Engineer: How does a small protein grip a surface where hydrophobic strands lie among charged side chains, many of them arginines? The target is phosphohistidine phosphatase from Nitrosomonas: MDLILWRHAEARDGFPDASRELTEKGLKQSQKIARWLKPRLPTNTRIVVSPAKRTQQTVQALTFEFETLDQVGTGAMPHAVLTAINWPYDDNTTIVVGHQPTLGKIASFLLYGDDAGLSVRKGSIWWFGCRHRNGQENIVLRAVLTPEVI

The starting minibinder has 71 residues: SKDEEIAEKIIERIRKELEKAKKAGEKEIYVSIDFQKVNSAEVKRLVVKFIQKIVYEDKYAFIFLDEDEEN

The two are predicted to dock like this:
Amino acid sequence: MDLILWRHAEARDGFPDASRELTEKGLKQSQKIARWLKPRLPTNTRIVVSPAKRTQQTVQALTFEFETLDQVGTGAMPHAVLTAINWPYDDNTTIVVGHQPTLGKIASFLLYGDDAGLSVRKGSIWWFGCRHRNGQENIVLRAVLTPEVI
Amino acid sequence: SKDEEIAEKIIERIRKELEKAKKAGEKEIYVSIDFQKVNSAEVKRLVVKFIQKIVYEDKYAFIFLDEDEEN
């Protein structure tokens, strides 16, 4: 199973928090990442998105066909996200479009086995895989990039 | 320490690939690193901290190549 963590792009300040929209720069950031992802995604890719407007707008640069799950919303617990997507048991690639600090804590858990967290910049992706080797499952890091690189 | 020595060897491989990308004018770094053989969280932290610096400060994409094995 592969897991792609995608943090929403740059968003305006505003109220209520759930209604905060992407800036014009945020829309361009989303389009850059979507353009990079499109030729690299398998046909069996599942897409799971926070109900927040800024995450919805981010993923819409890639596709309008996605699942909205409250379980990946703001303040989501890292283990609840992993459980909701059945990590690492499904035979697919799953994109989670969500928020910090949750995404950074997931990445820290996959890499180090702790909940310290790490920096996931707005609009960036962290792509993980789970490899079977010698009867054991190993976490691998497949890609890391920000919109500014493209 | 032993962890620092292991991490520096991995980081040096990344620096070589970074120099290749710079000379080619490319923004994607392709690296073969066997993370499944790295048992130390401290080694992983040191390597990832360096990767984050390259990605966030120098604005490169990191892509890790599989070394002949896939699930």
């Amino acid at each position: 199973m592969d897991l792609i963590l995608w943090r929403h792009a740059e968003a305006r300040d505003g109220f209520p928090d759930a209604s905060r929209e992407l800036t014009e720069k945020g829309l361009k950031q989303s389009q850059k990442i979507a353009r990079w992802l499109k030729p690299r995604l398998p046909t069996n890719t599942r897409i799971v998105v926070s109900p927040a407007k800024r995450t919805q707008q981010t993923v819409q640069a890639l596709t309008f066909e996605f699942e909205t799950l409250d379980q990946v919303g703001t303040g989501a617990m890292p283990h609840a996200v992993l459980t909701a997507i059945n990590w690492p048991y499904d035979d697919n690639t799953t994109i989670v479009v969500g928020h910090q600090p949750t995404l950074g804590k997931i990445a820290s858990f996959l890499l180090y086995g702790d909940d310290a967290g790490l920096s996931v910049r707005k609009g960036s992706i962290w792509w993980f895989g789970c490899r079977h080797r010698n009867g054991q499952e190993n976490i691998v890091l497949r890609a890391v990039l920000t919109p500014e690189v493209i | 320490s032993k962890d620092e020595e292991i991490a520096e060897k991995i980081i040096e491989r990344i620096r070589k690939e970074l120099e290749k990308a710079k000379k080619a004018g490319e923004k994607e770094i392709y690296v073969s690193i066997d993370f499944q053989k790295v048992n130390s969280a401290e080694v992983k932290r040191l390597v990832v901290k360096f990767i984050q610096k390259i990605v966030y400060e120098d604005k490169y994409a990191f892509i890790f190549l599989d070394e002949d094995e896939e699930n």

Analyst: It has to cover the nonpolar groups while giving the polar ones partners. Every structure and binding effect here is computed, not measured.

Engineer: The first candidate is K2R+R45K+I63L. K2 has no steady contact, R45 on helix 2 meets target Y112 and D114, and I63 on strand 2 rests against target W36. Does it reduce binding?

Analyst: No, predicted binding holds, and the starting design remains the incumbent. K45 keeps the packing and the D114 salt bridge, L63 still meets W36, and R2 stays unengaged, as suits conservative mutations.

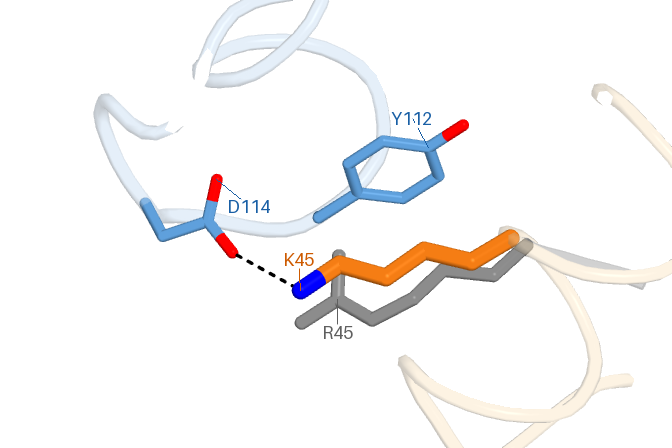
R45K beside target Y112 and D114, with the old side chain gray, the new one orange and target residues blue. Throughout, dashed lines are the polar contacts of just the one model drawn; the discussion ignores those that don't recur across predictions.

Engineer: On helix 2, K44 hydrogen-bonds to the target's L111 backbone and touches Y112. Y56 hydrogen-bonds to target W126 and the S119 backbone, and lies against S119, R121 and T146. A61 on strand 2 meets target L145 and V149. Is K44G+Y56D+A61G expected to increase affinity?

Analyst: No, a large decrease is expected. D56 keeps only R121, the glycines hardly reach the target, and binder E28 loses its salt bridge to target R40. Lost packing and a looser backbone may both contribute.

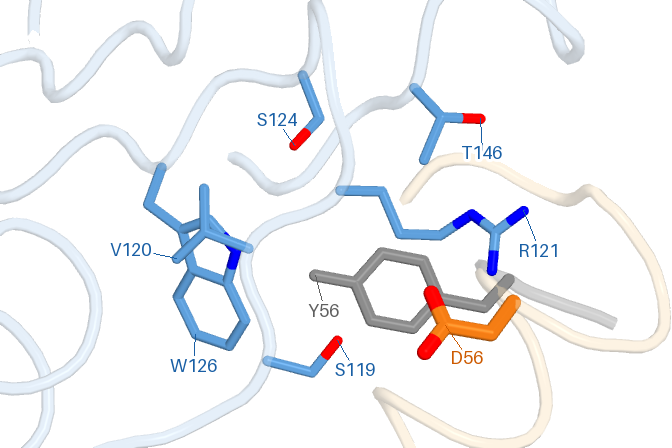
Y56D with target S119, R121, W126 and T146.

Engineer: R45V+Y56L+N71Y replaces the partner of target D114, that same tyrosine, and a terminal residue without steady contacts. Sort it: stronger, weaker or unchanged.

Analyst: Much weaker, by prediction. V45 keeps target Y112 but loses the salt bridge, L56 retains only R121, and Y71 reaches R133. Leucine cannot replace tyrosine's hydrogen bonds, which may explain part of the loss.

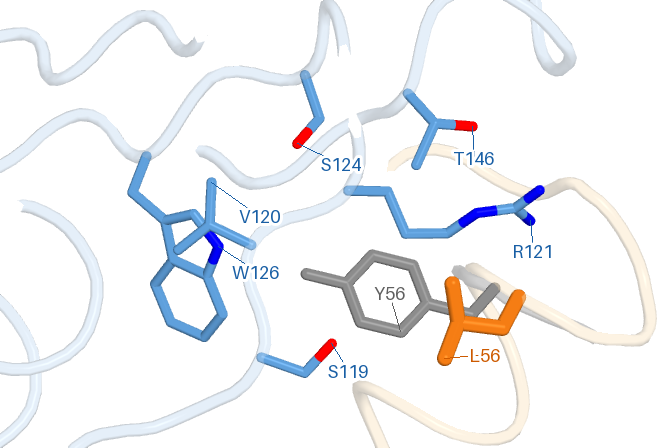
Y56L with target S119, R121, W126 and T146.

Engineer: Would R45K alone, at the contact with target Y112 and D114, disrupt binding?

Analyst: No, modelled binding looks undisturbed. Lysine keeps both interactions, so either long cation seems to serve. The incumbent keeps arginine.

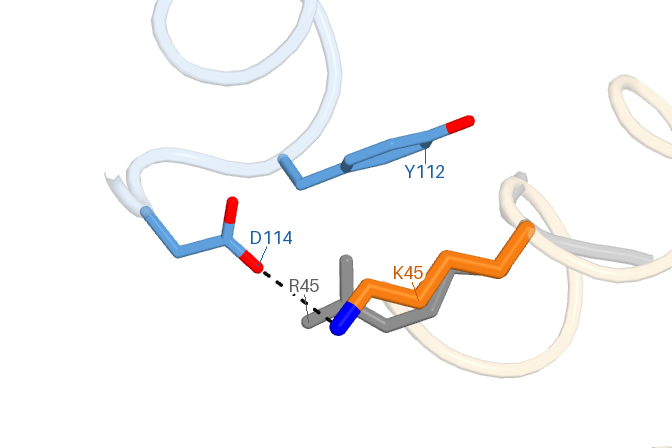
R45K with target Y112 and D114.

Engineer: I63 lies against target W36. Is I63Q a gain or a loss?

Analyst: A predicted loss. Glutamine still touches W36, but since leucine is tolerated, the indole probably prefers a hydrocarbon neighbor to an amide.

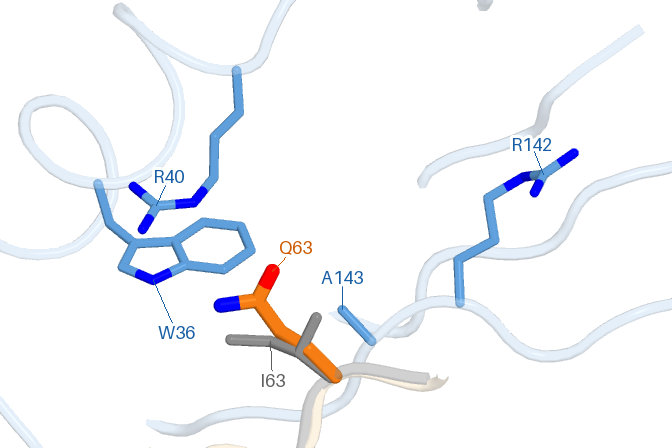
I63Q with target W36, R40, R142 and A143.

Engineer: E28 on strand 1 hydrogen-bonds to target W36 and pairs with R40. Loop residues K27 and E69 graze target V149 and R131, respectively. Does K27D+E28M+E69D reduce binding?

Analyst: Yes, it reduces predicted binding. M28 rests on W36 without either polar interaction, D27 still grazes V149, and D69 has no steady partner. Losing E28's charge is a plausible cause, though it is not isolated.

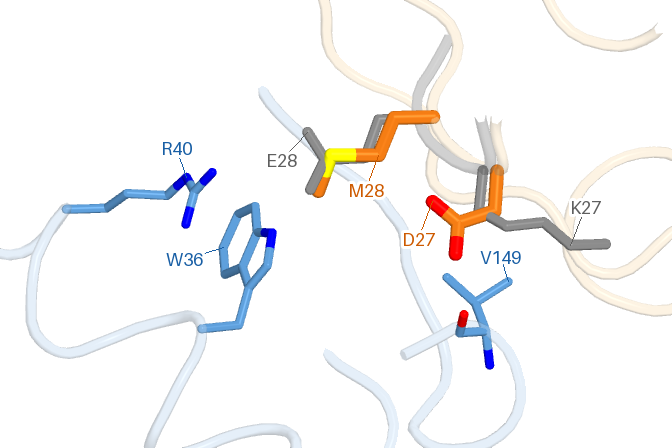
E28M and K27D with target W36, R40 and V149.

Engineer: Binder Q36, in a loop, leans on target R131 and N138. Is Q36S expected to increase affinity?

Analyst: No change is expected. Serine only brushes those residues, I139 and V140, while binder D34 gains a salt bridge to R131, perhaps compensating. The incumbent stays.

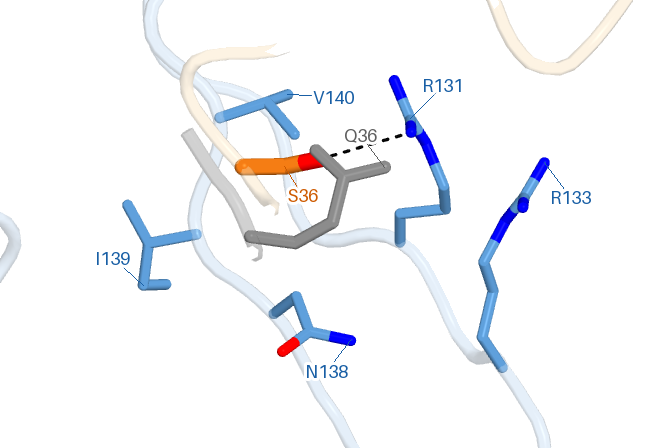
Q36S with target R131, N138, I139 and V140.

Engineer: Loop residues K27 and F35 lightly touch target V149 and I139, while Y56 bonds to target S119 and W126. Is K27S+F35T+Y56Q stronger, weaker or unchanged?

Analyst: Far weaker, as computed. Q56 keeps only target R121, S27 and T35 make marginal contact, and binder V48 leaves target Y112. Polarity alone apparently cannot replace the tyrosine, though the other mutations may share responsibility.

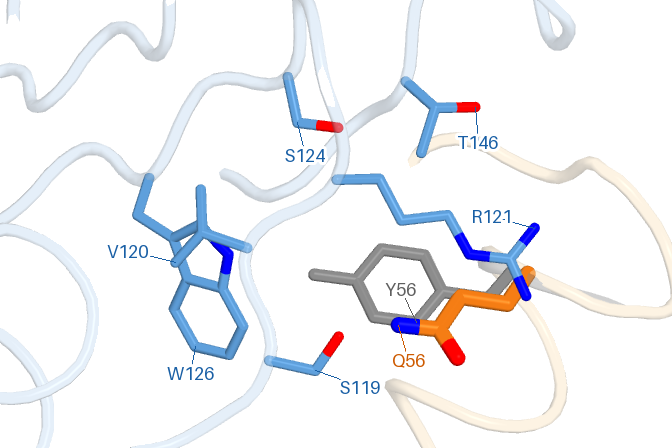
Y56Q with target S119, R121, W126 and T146.

Engineer: Y56F removes just the hydroxyl from that partner of target S119 and W126. Would it disrupt binding?

Analyst: Yes, predicted binding is severely disrupted. Phenylalanine loses both hydrogen bonds and touches only target R121, just like aspartate, leucine and glutamine. This single mutation suggests that the hydroxyl both supplies the bonds and seats the ring.

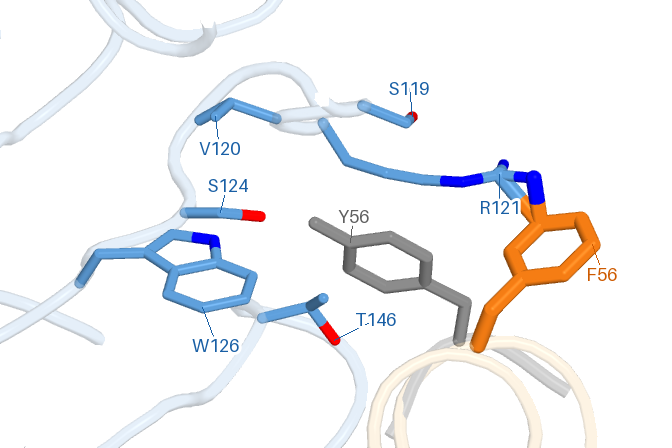
Y56F with target S119, R121, W126 and T146.

Engineer: Loop residue I33 has no steady contact, Q36 meets target R131 and N138, and F62 on strand 2 pairs backbones with target V144. Is I33G+Q36S+F62V a gain or a loss?

Analyst: A predicted gain, and it becomes the incumbent. S36 hydrogen-bonds to target R131 and touches V140, V62 keeps the backbone bond, and G33 stays unengaged. Binder I51 now reaches V144. Since Q36S alone is neutral, the gain seems to need at least one companion, perhaps to let the binder settle differently.

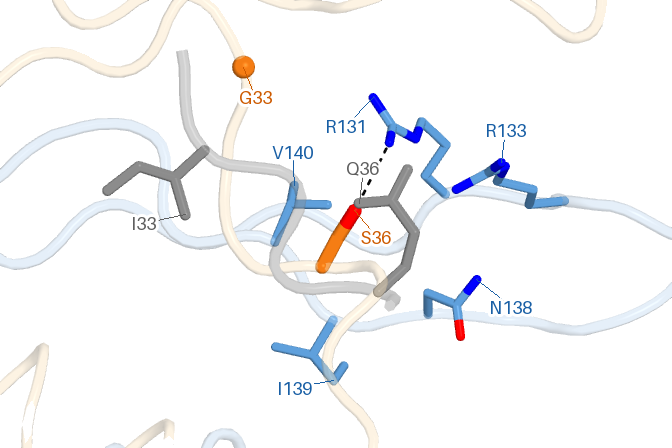
Q36S and I33G with target R131, N138 and V140.

Engineer: In this incumbent, R45 still meets target Y112 and D114. Does R45K reduce binding here?

Analyst: No, computed binding holds. Lysine again preserves the packing and salt bridge, and is not carried forward.

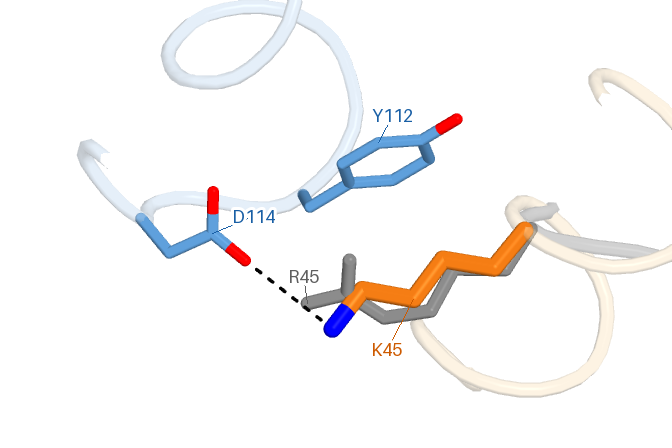
R45K with target Y112 and D114.

Engineer: Besides that R45 contact, loop residue K59 lies against target E148, and E70 skims target R133. Is R45K+K59G+E70V expected to increase affinity?

Analyst: No change is expected, so the incumbent stands. K45 keeps its partners, G59 only grazes target V149, V70 has no steady contact, and binder V48 loses target L111. The K59 and E70 side chains appear dispensable.

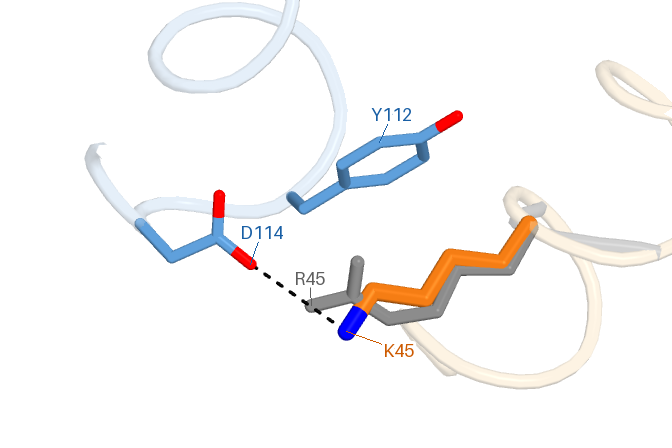
R45K beside target Y112 and D114.

Engineer: D66, in the loop after strand 2, forms salt bridges with target R131 and R142. Sort D66Y: stronger, weaker or unchanged.

Analyst: Stronger, by prediction, and it is the new incumbent. Y66 lies against target R131, V140 and L141 and hydrogen-bonds to the L141 backbone. Binder D68 gains a salt bridge to target R133, and S36 a hydrogen bond to target N138, although binder A41 and A61 lose some packing. The ring probably adds buried surface while nearby acids satisfy the arginines.

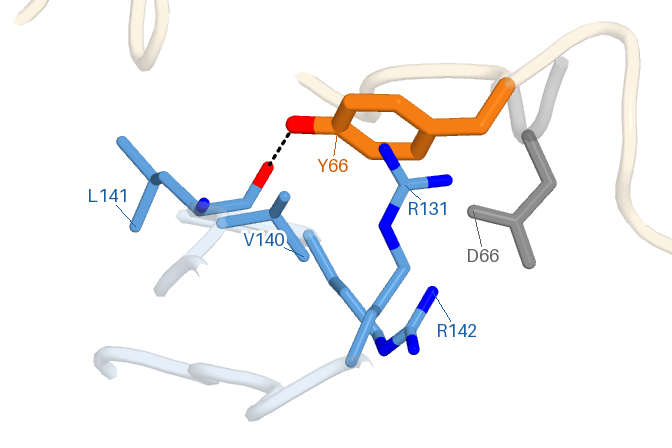
D66Y with target R131, V140, L141 and R142.

Engineer: E28 engages target W36 and R40, and R45 meets target Y112 and D114. F64 on strand 2 covers target L141 and pairs backbones with R142. Would E28N+R45L+F64N disrupt binding?

Analyst: Yes, modelled binding falls sharply. N28 disengages and L45 keeps only Y112. N64 retains the backbone pairing, touches R142 and bonds to the L141 backbone, while binder Y66 loses its own bond there. Lost salt bridges and aromatic packing could all matter.

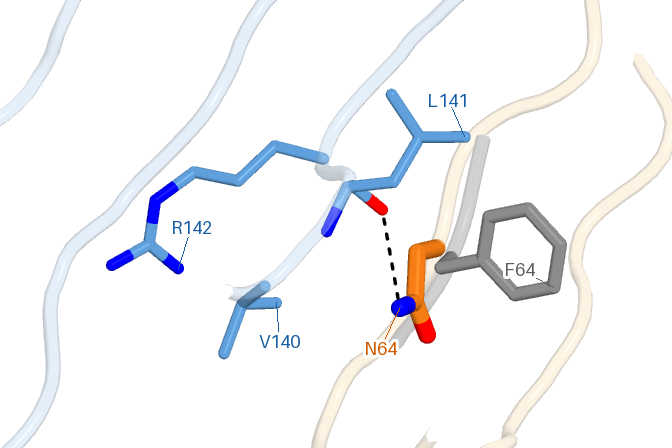
F64N with target V140, L141 and R142.

Engineer: In the incumbent's tail, E69 forms salt bridges with target R131 and R142. Is E69D a gain or a loss?

Analyst: Seemingly neither; the prediction is a wash, and E69 stays. The shorter acid keeps only R142, which appears to suffice.

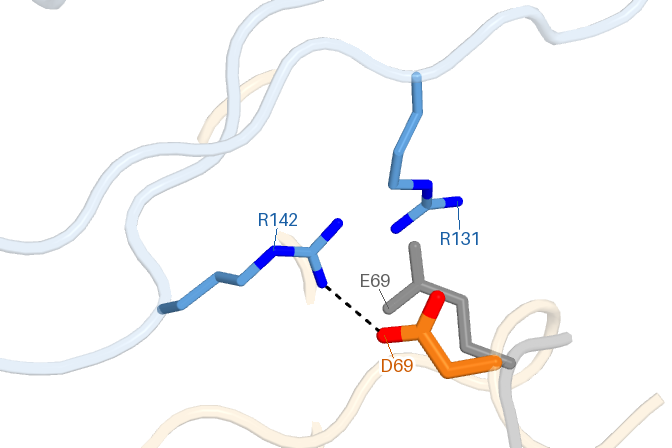
E69D with target R131 and R142.

Engineer: Does E69N, at that same contact with target R131 and R142, reduce binding?

Analyst: Yes, the predicted reduction is large, but this candidate cannot be placed reliably on the target, so contacts cannot explain it. Since similarly sized aspartate is tolerated, the missing charge is a tentative cause.

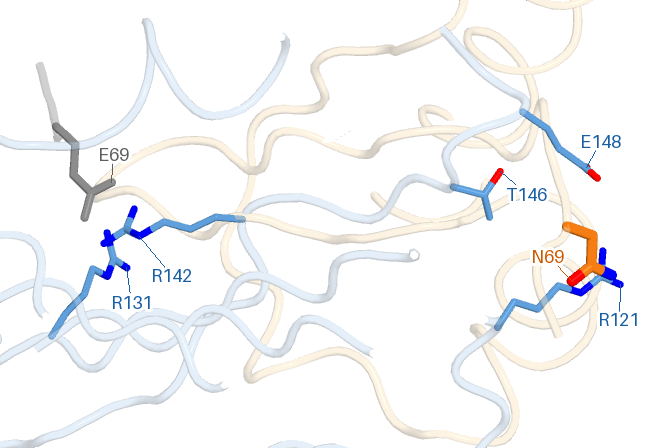
E69N laid onto the earlier design's pose, with target R121, R131, R142, T146 and E148.

Engineer: Which design is best overall?

Analyst: The one carrying I33G+Q36S+F62V+D66Y, predicted to bind better than the start, with a confidently modelled interface: SKDEEIAEKIIERIRKELEKAKKAGEKEIYVSGDFSKVNSAEVKRLVVKFIQKIVYEDKYAVIFLYEDEEN

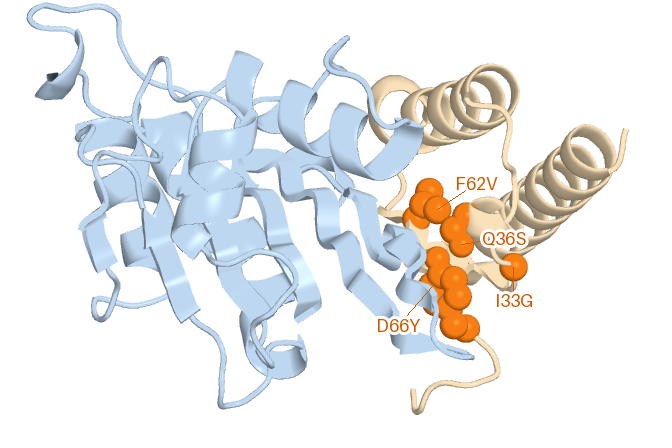
The whole final complex, with the target pale blue, the binder pale orange and side chains that differ from the start as orange spheres.

Engineer: What does this target want from a binder?

Analyst: The predictions favor tyrosines that both pack and hydrogen-bond: Y56 at target S119 and W126, and Y66 at target L141. Binder positions 62 and 64 pair backbones with target V144 and R142. Valine serves at 62, while the case for F64 rests on a combined mutation. Position 63 favors an aliphatic side chain against target W36. On helix 2, K44, V48, Q52 and V55 cover target L111, Y112, W126 and V144, though none is tested alone.

Around that core, the predictions favor complementary charge: an acid at 69 for target R142, probably glutamate at 28 for target R40, and arginine or lysine at 45 for target D114. They disfavor every replacement tried for Y56, even phenylalanine, and an amide at 63 or 69. Position 66 shows that salt bridges can still be worth trading for packing and a hydrogen bond to the target's backbone.